# Editing a minibinder against (S)-1-phenylethanol dehydrogenase

The binder covers a mixed surface on bacterial (S)-1-phenylethanol dehydrogenase. A target helix offers valine, alanine and methionine side chains, while the surrounding loops and helices present charged groups and backbone available for hydrogen bonding.

Target sequence: MSKRLEDRVAIVTGAGHGIGKAYARELALNGAKVVIAELDERAALKVAEDLAADGHETLGLKVDVSSAADLDTMATQTIERFGRIDILVNNAAIFSTVPMSRAGFDTIEEDEWDAMMRVNVKGPWLASRAVIPHMRARNYGKIINISSGTALKGAPTRIHYVTSKAGILGFTKTLAKEVGDANICVNCVAPGNTLAEENPDDSVVAMREKAKGARALKRVQTPEDLTGAIVFFASSESDFITGQTLVVDGGSHMH

Starting binder, 65 residues: GKEEFLAMEKYYLDLKSEFKSKFDRVMKNDNSSQEEIEDLDMSAQDYEDMKGWYLSAKEEYEENQ

Here is the predicted structure of the unmutated complex.
């Protein structure tokens, strides 16, 4: 049987660290050629090299998702190397560029608010704008945005973060309508908290074991719980699904 | 540069300290509220997410000294 993403070309932003690495790896395992687009150039290159050592075709690129120029170059270099762009995972978020305050709504500095929106909201827009012309040219594309369960529930002391992730829900719906005529699907995954580190601190593990009781599925969430949704939205199996948001959190939140 | 690394290191150490302090309070208290448990869970996520970035930046900084 052919692999689900055989001959597809995928770009994953924020793929040098954390859960983004797991998304990139799972896409590669399913047959995709993968671009590791990451602000931390050293991490981008290492992830690409590690996947290449396992036999996958990859390209590591330094990319600041708040830079239109970086994202245009990302699209051009992807085309030069792999000849097409089929899949975009908009995974990059503020944590990699500006420390996030955990402050009351009335004490967050305006510059931090603007930075949050610039990375978490403008970033996906600029990345999509850079790749969609190439998807249109082939009449096929998959864009997968990453929101958060907090966009559905709210989280005190994180109003700018929650606002940015909730904005992705509307962005997903509107972009889906604008590009559907080119057979481009735009969907969103809203994850719960995920234990993504390979060697997490014992205290993190212990806390996650305590917290799992709030889920319907009584276990700690791992990257493998999310990567299936990413591959599904990247594959032809979701060709008639667009504009949708899927919450992947073991039944912690329902809407 | 050095200033950028030291700022990142401070942020990481602050996240770690915040998580460990909350962990001690919440995990020792059988009467912790759901809000406290959720806040601890988010603090754990922030700390673990930042750890990868910090370790990468530290290795790069030390190699360039």

The binder meets this surface with two helices. All structures here are models, and each effect on binding comes from computation rather than experiment. Each variant is compared with the parent sequence, meaning the best design up to that point.

## Trp53→Ser

Q: How does predicted binding shift, if at all, with Trp53→Ser?

A: It doesn't shift appreciably, and the parent sequence stays. Trp53, on the binder's second helix, lies against target His17, Glu38, Leu39, Asp40 and Ser96. Serine gives up that packing but hydrogen-bonds to the backbone of target Ser96, which may offset the loss.

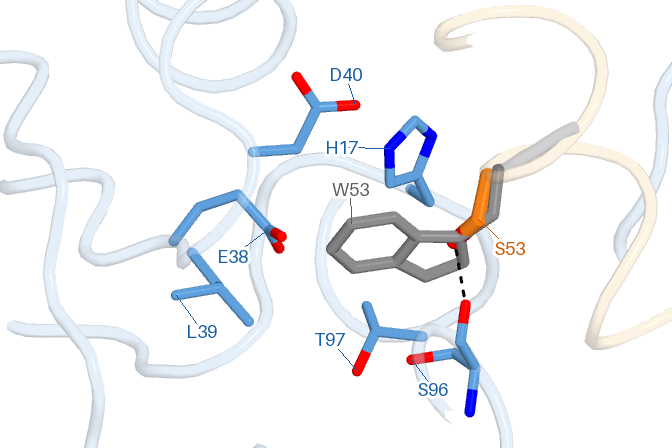
Binder Trp53 (gray) and its serine replacement (orange), with target residues (blue) including His17, Glu38 and Ser96. Dashes in these pictures mark polar contacts in a single prediction; a bond that most other predictions lack is treated as absent in the text.

## Glu18→Asp

Q: Up, down or flat: predicted binding after Glu18→Asp?

A: Flat, so glutamate stays. Shortening this first-helix side chain removes its salt bridge to target Arg102 and leaves only a glancing contact. Either that bridge contributes little, or new contacts from binder Ala44 and Glu48 compensate.

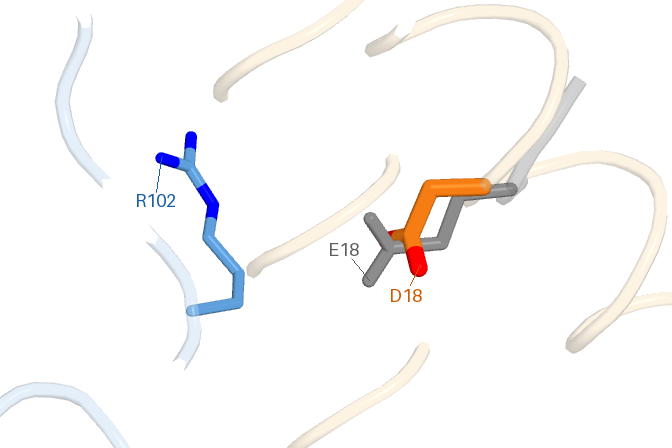
Glu18→Asp beside target Arg102.

## Ser56→Tyr

Q: Is Ser56→Tyr expected to raise or lower binding relative to the parent sequence?

A: Lower it, most likely, so serine stays. Ser56, on the second helix, hydrogen-bonds to target Asp40. Tyrosine instead rests against target His17, Asp40 and Ala43 and bonds to the Ala43 backbone, while binder Trp53 loses contact with target Glu38. The ring may crowd its neighbor as well as costing a useful bond.

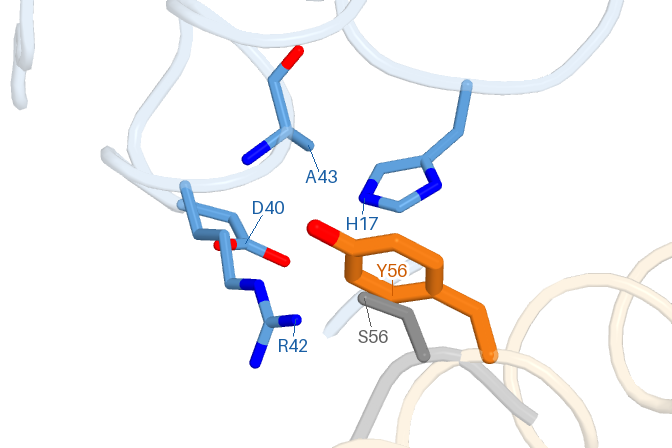
Ser56→Tyr with target His17, Asp40, Arg42 and Ala43.

## Asp41→Gln

Q: Would the Asp41→Gln variant be predicted to outcompete the parent sequence for the target?

A: Plausibly not; they look evenly matched, and aspartate stays. On the second helix, Asp41 hydrogen-bonds to target Asn193 and pairs with Arg208. Glutamine loses both links but still touches target Met207 and Ala211. The contacts don't explain why this costs so little.

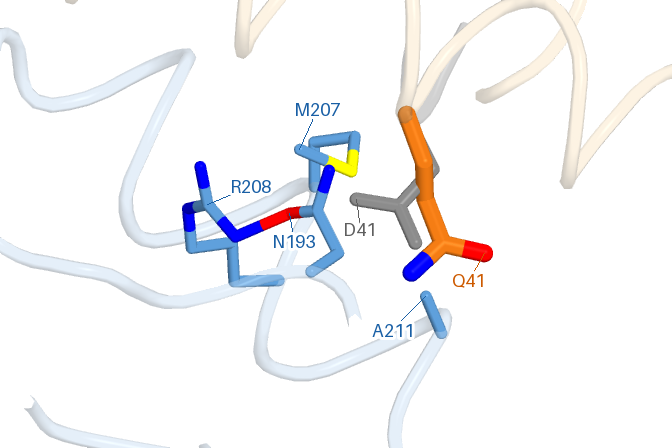
Asp41→Gln among target Asn193, Met207, Arg208 and Ala211.

## Trp53→Tyr

Q: How does Trp53→Tyr change the binder's modelled engagement with the target?

A: It strengthens engagement, and Tyr53 joins the parent sequence. The smaller ring keeps tryptophan's contacts with target His17, Glu38 and Asp40, gives up Leu39 and Ser96 in this model, and adds a hydrogen bond to target Glu38. A ring tipped with a hydroxyl probably suits this acidic patch because it can both pack and donate a bond.

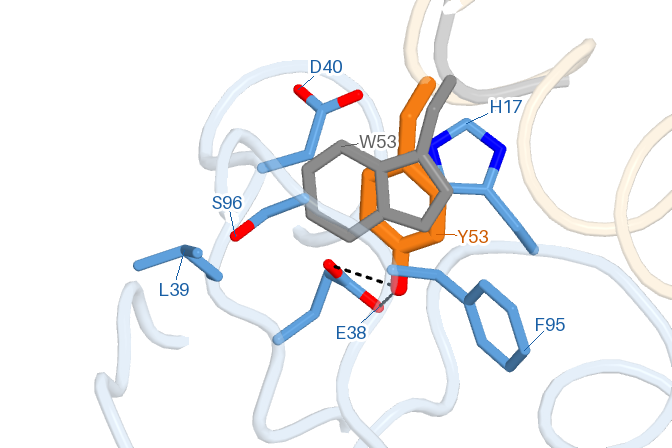
Trp53→Tyr with target residues including His17, Glu38 and Asp40.

## Leu40→Ala

Q: Would ordering Leu40→Ala be expected to give me a better binder?

A: Yes, a better one by prediction, and Ala40 is carried forward. Both side chains touch target Met207 from the second helix. With alanine, binder Phe19 also reaches that methionine, binder Met27 leaves it, and binder Val26 meets target Lys210. Removing bulk may let the first helix settle more favorably against the target.

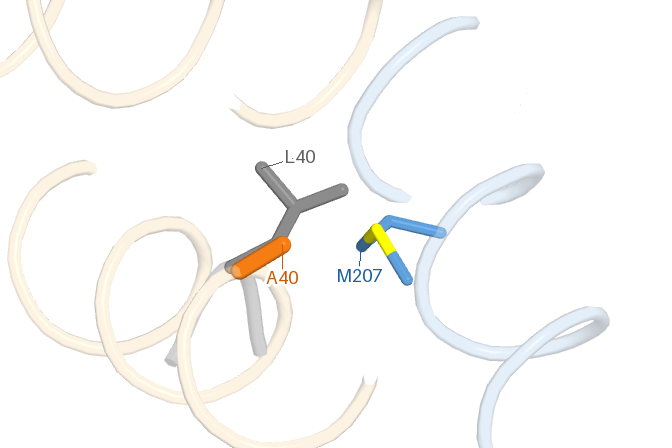
Leu40→Ala beside target Met207.

## Tyr47→Leu

Q: Does predicted binding shift with Tyr47→Leu?

A: It holds about steady, and tyrosine stays. Tyr47, on the second helix, contacts target Asp201 and Val204 and hydrogen-bonds to the aspartate. Leucine only grazes the valine. A new salt bridge from binder Lys51 to target Glu197 may make up the difference.

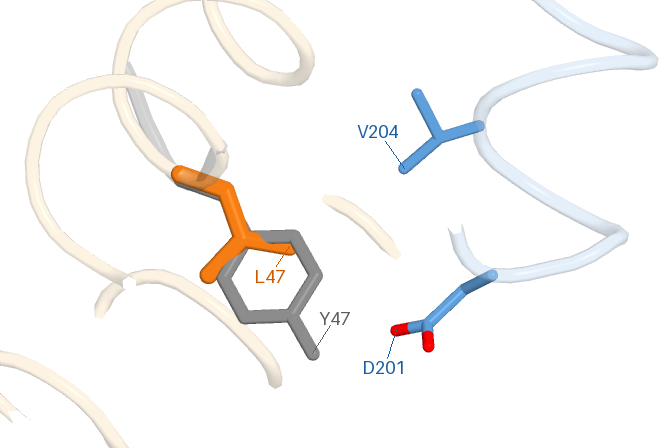
Tyr47→Leu with target Asp201 and Val204.

## Phe23→Leu

Q: After Phe23→Leu, is computed binding up, down or flat?

A: Flat, leaving the parent sequence unchanged. From the first helix, Phe23 covers target Ser203, Ala206 and Met207. Leucine loses the alanine but keeps the other two, suggesting that a nonpolar side chain can serve here without being aromatic.

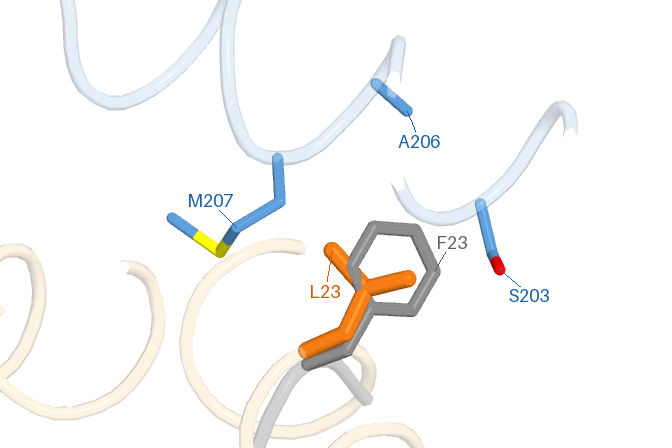
Phe23→Leu with target Ser203, Ala206 and Met207.

## Glu38→Asp

Q: Should we expect Glu38→Asp in the binder to raise or lower binding?

A: Neither; it likely leaves binding unchanged, and glutamate stays. Either acid at this second-helix position forms a salt bridge with target Lys153. The flexible lysine can presumably accommodate a shorter partner.

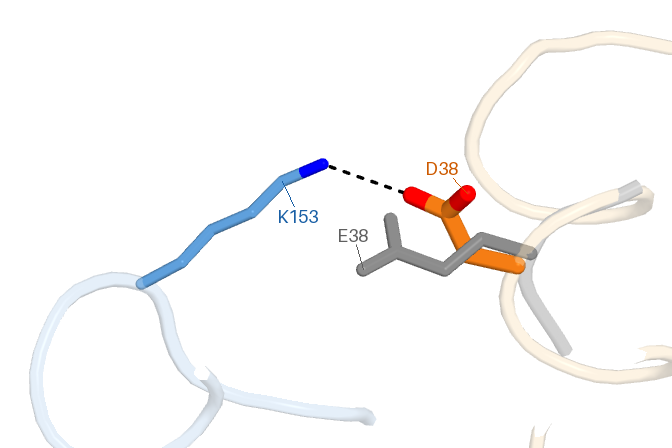
Binder Glu38→Asp beside target Lys153.

## Asp46→Asn and Tyr53→Phe

Q: Would a variant with Asp46→Asn and Tyr53→Phe outcompete the parent sequence?

A: No, it is predicted to lose, and neither edit is kept. Asp46, on the second helix, forms salt bridges with target Arg102 and Arg158, whereas neutral asparagine merely brushes target Met100 and Arg158. Phe53 still packs against the acidic patch but lacks the hydroxyl that bonds to target Glu38. Either loss could matter, and this variant cannot separate them.

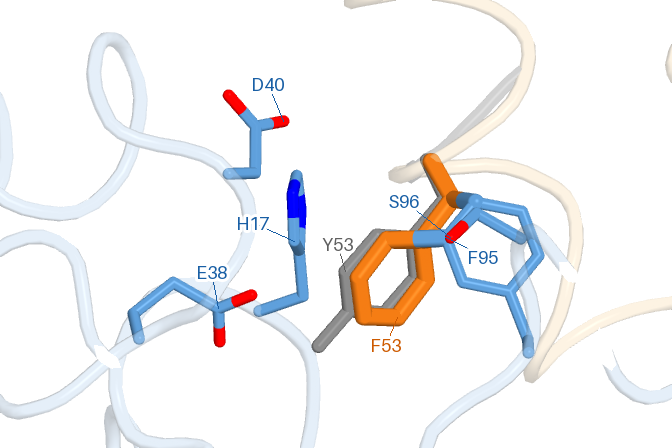
Tyr53→Phe with target His17, Glu38, Asp40, Phe95 and Ser96.

## Phe19→Trp and Glu60→Tyr

Q: What do Phe19→Trp and Glu60→Tyr together do to engagement with the target?

A: They weaken modelled engagement, and both are dropped. On the first helix, Trp19 meets target Ser203, Val204 and Met207, just as phenylalanine does. On the second, Tyr60 lies against target Arg42, as glutamate does. Extra bulk, or less negative charge near the arginine, could be responsible, but the contacts offer no clear explanation.

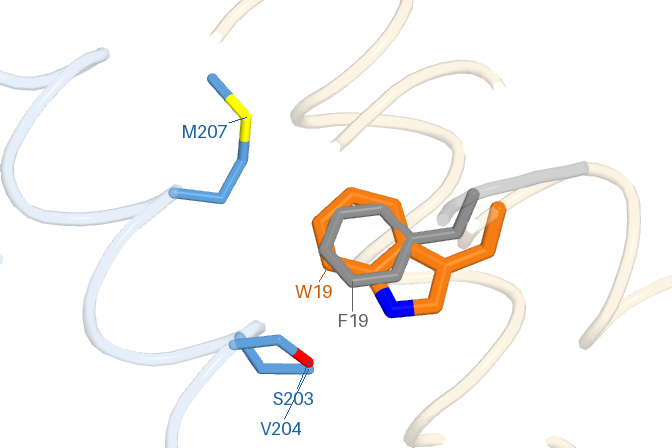
Phe19→Trp with target Ser203, Val204 and Met207.

## Leu15→Arg

Q: Would I get a better binder by ordering Leu15→Arg?

A: No, the prediction is a worse binder, so leucine stays. Leu15, on the first helix, hardly reaches target Arg102, and its replacement makes only marginal contact with target Met100 and Arg102. Such slight contacts explain little, though bringing two positive charges together may be unfavorable.

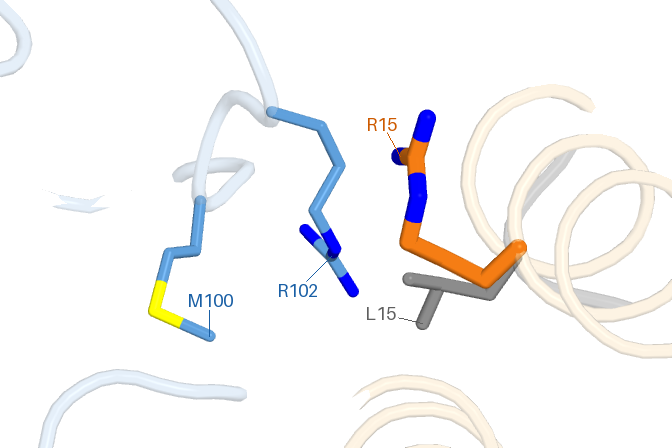
Leu15→Arg near target Met100 and Arg102.

## Met27→Ile

Q: Which way, if any, does Met27→Ile move predicted binding?

A: It stays about level, and methionine is retained. In the parent sequence, this first-helix residue rests against target Lys210. Isoleucine keeps that contact and adds target Ala206, so the two nonpolar side chains appear to do similar work.

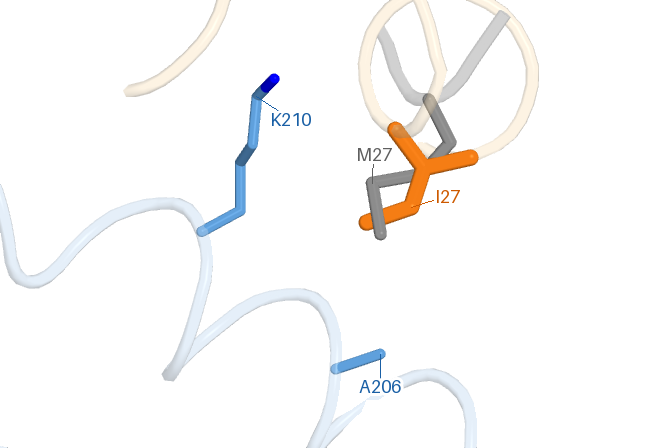
Met27→Ile with target Ala206 and Lys210.

## Lys20→Leu and Glu48→Val

Q: Up, down or flat: expected binding after Lys20→Leu and Glu48→Val?

A: Up, and both enter the parent sequence. On the first helix, Lys20 lies against target Ser203, which leucine scarcely reaches. On the second, Val48 keeps glutamate's contacts with target Glu197 and Val204 but loses Pro200, while binder Lys51 gains a salt bridge to target Glu197. Removing a negative charge beside this acidic loop plausibly helps, although neither edit is tested alone.

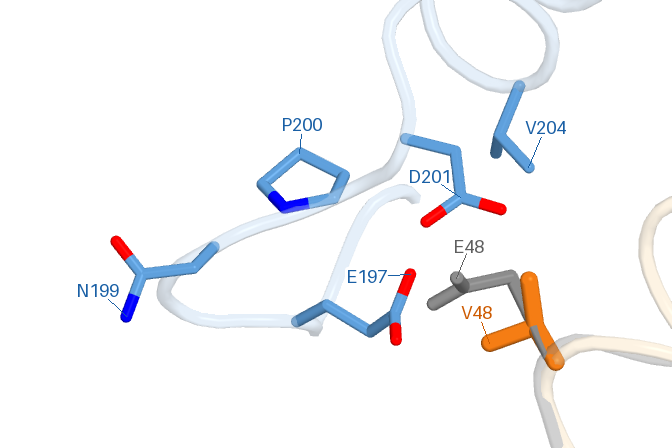
Glu48→Val with target residues including Glu197, Pro200 and Val204.

## Tyr47→Lys

Q: Is Tyr47→Lys predicted to raise or lower binding?

A: Lower it, most likely, so tyrosine stays. Lysine forms a salt bridge with target Asp201 but gives up the ring's packing against that residue and Val204. Leucine loses most of this packing without penalty in an earlier parent sequence, so lost packing alone is an incomplete explanation. The added charge, one turn from binder Lys51, or the changed neighbors may matter.

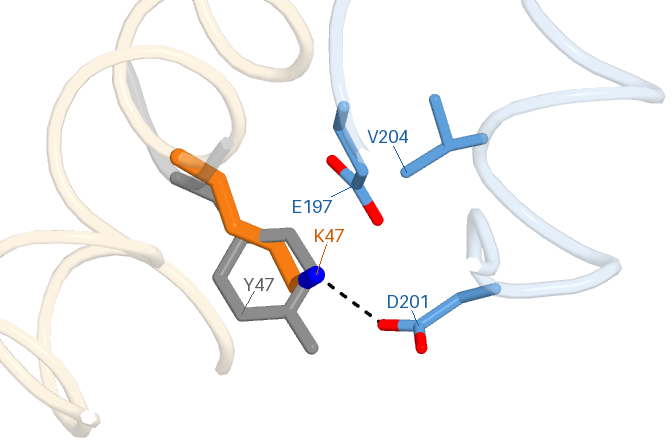
Tyr47→Lys with target Glu197, Asp201 and Val204.

## What this target wants from a binder

The best design carries Lys20→Leu, Leu40→Ala, Glu48→Val and Trp53→Tyr. Its predicted binding is far better than the starting binder's, and its interface is modelled with confidence.

Final sequence: GKEEFLAMEKYYLDLKSEFLSKFDRVMKNDNSSQEEIEDADMSAQDYVDMKGYYLSAKEEYEENQ

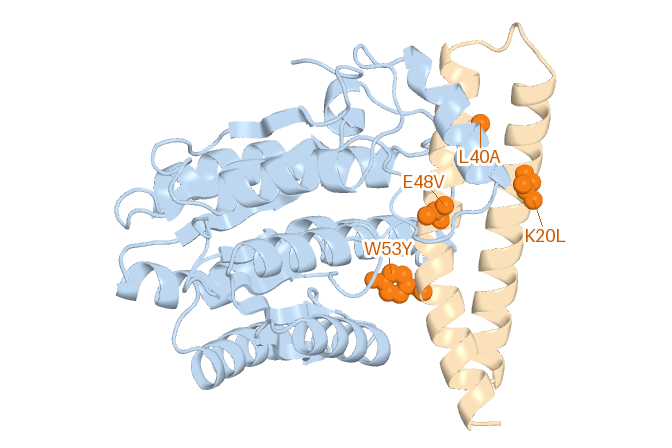
The final complex, with the target pale blue, the binder pale orange and side chains that differ from the start as orange spheres.

Against the target helix bearing Val204 and Met207, the predictions favor a nonpolar binder face: Phe19, phenylalanine or leucine at 23, methionine or isoleucine at 27, and a small alanine at 40. Beside target Glu197 and Asp201, they favor tyrosine or leucine at binder position 47 and neutral Val48, tested only with Leu20, while Lys51 supplies the salt bridges. At the patch around target His17, Glu38 and Asp40, they favor binder Tyr53, with its ring and hydroxyl, and small, polar Ser56.

Binder acids meet the target's positive charges: Asp46 pairs with target Arg102 and Arg158, either acid at 38 with target Lys153, and Glu59 and Glu63 with target Arg42. The salt bridges from binder positions 18 and 41 appear individually dispensable. Binder Tyr11 and Gln45 add hydrogen bonds to the target backbone, though no variant tests them.

The predictions disfavor tyrosine at binder position 56, arginine at 15 and lysine at 47. They also disfavor two pairs, Asp46→Asn with Tyr53→Phe and Phe19→Trp with Glu60→Tyr, without showing which edit in each pair carries the cost.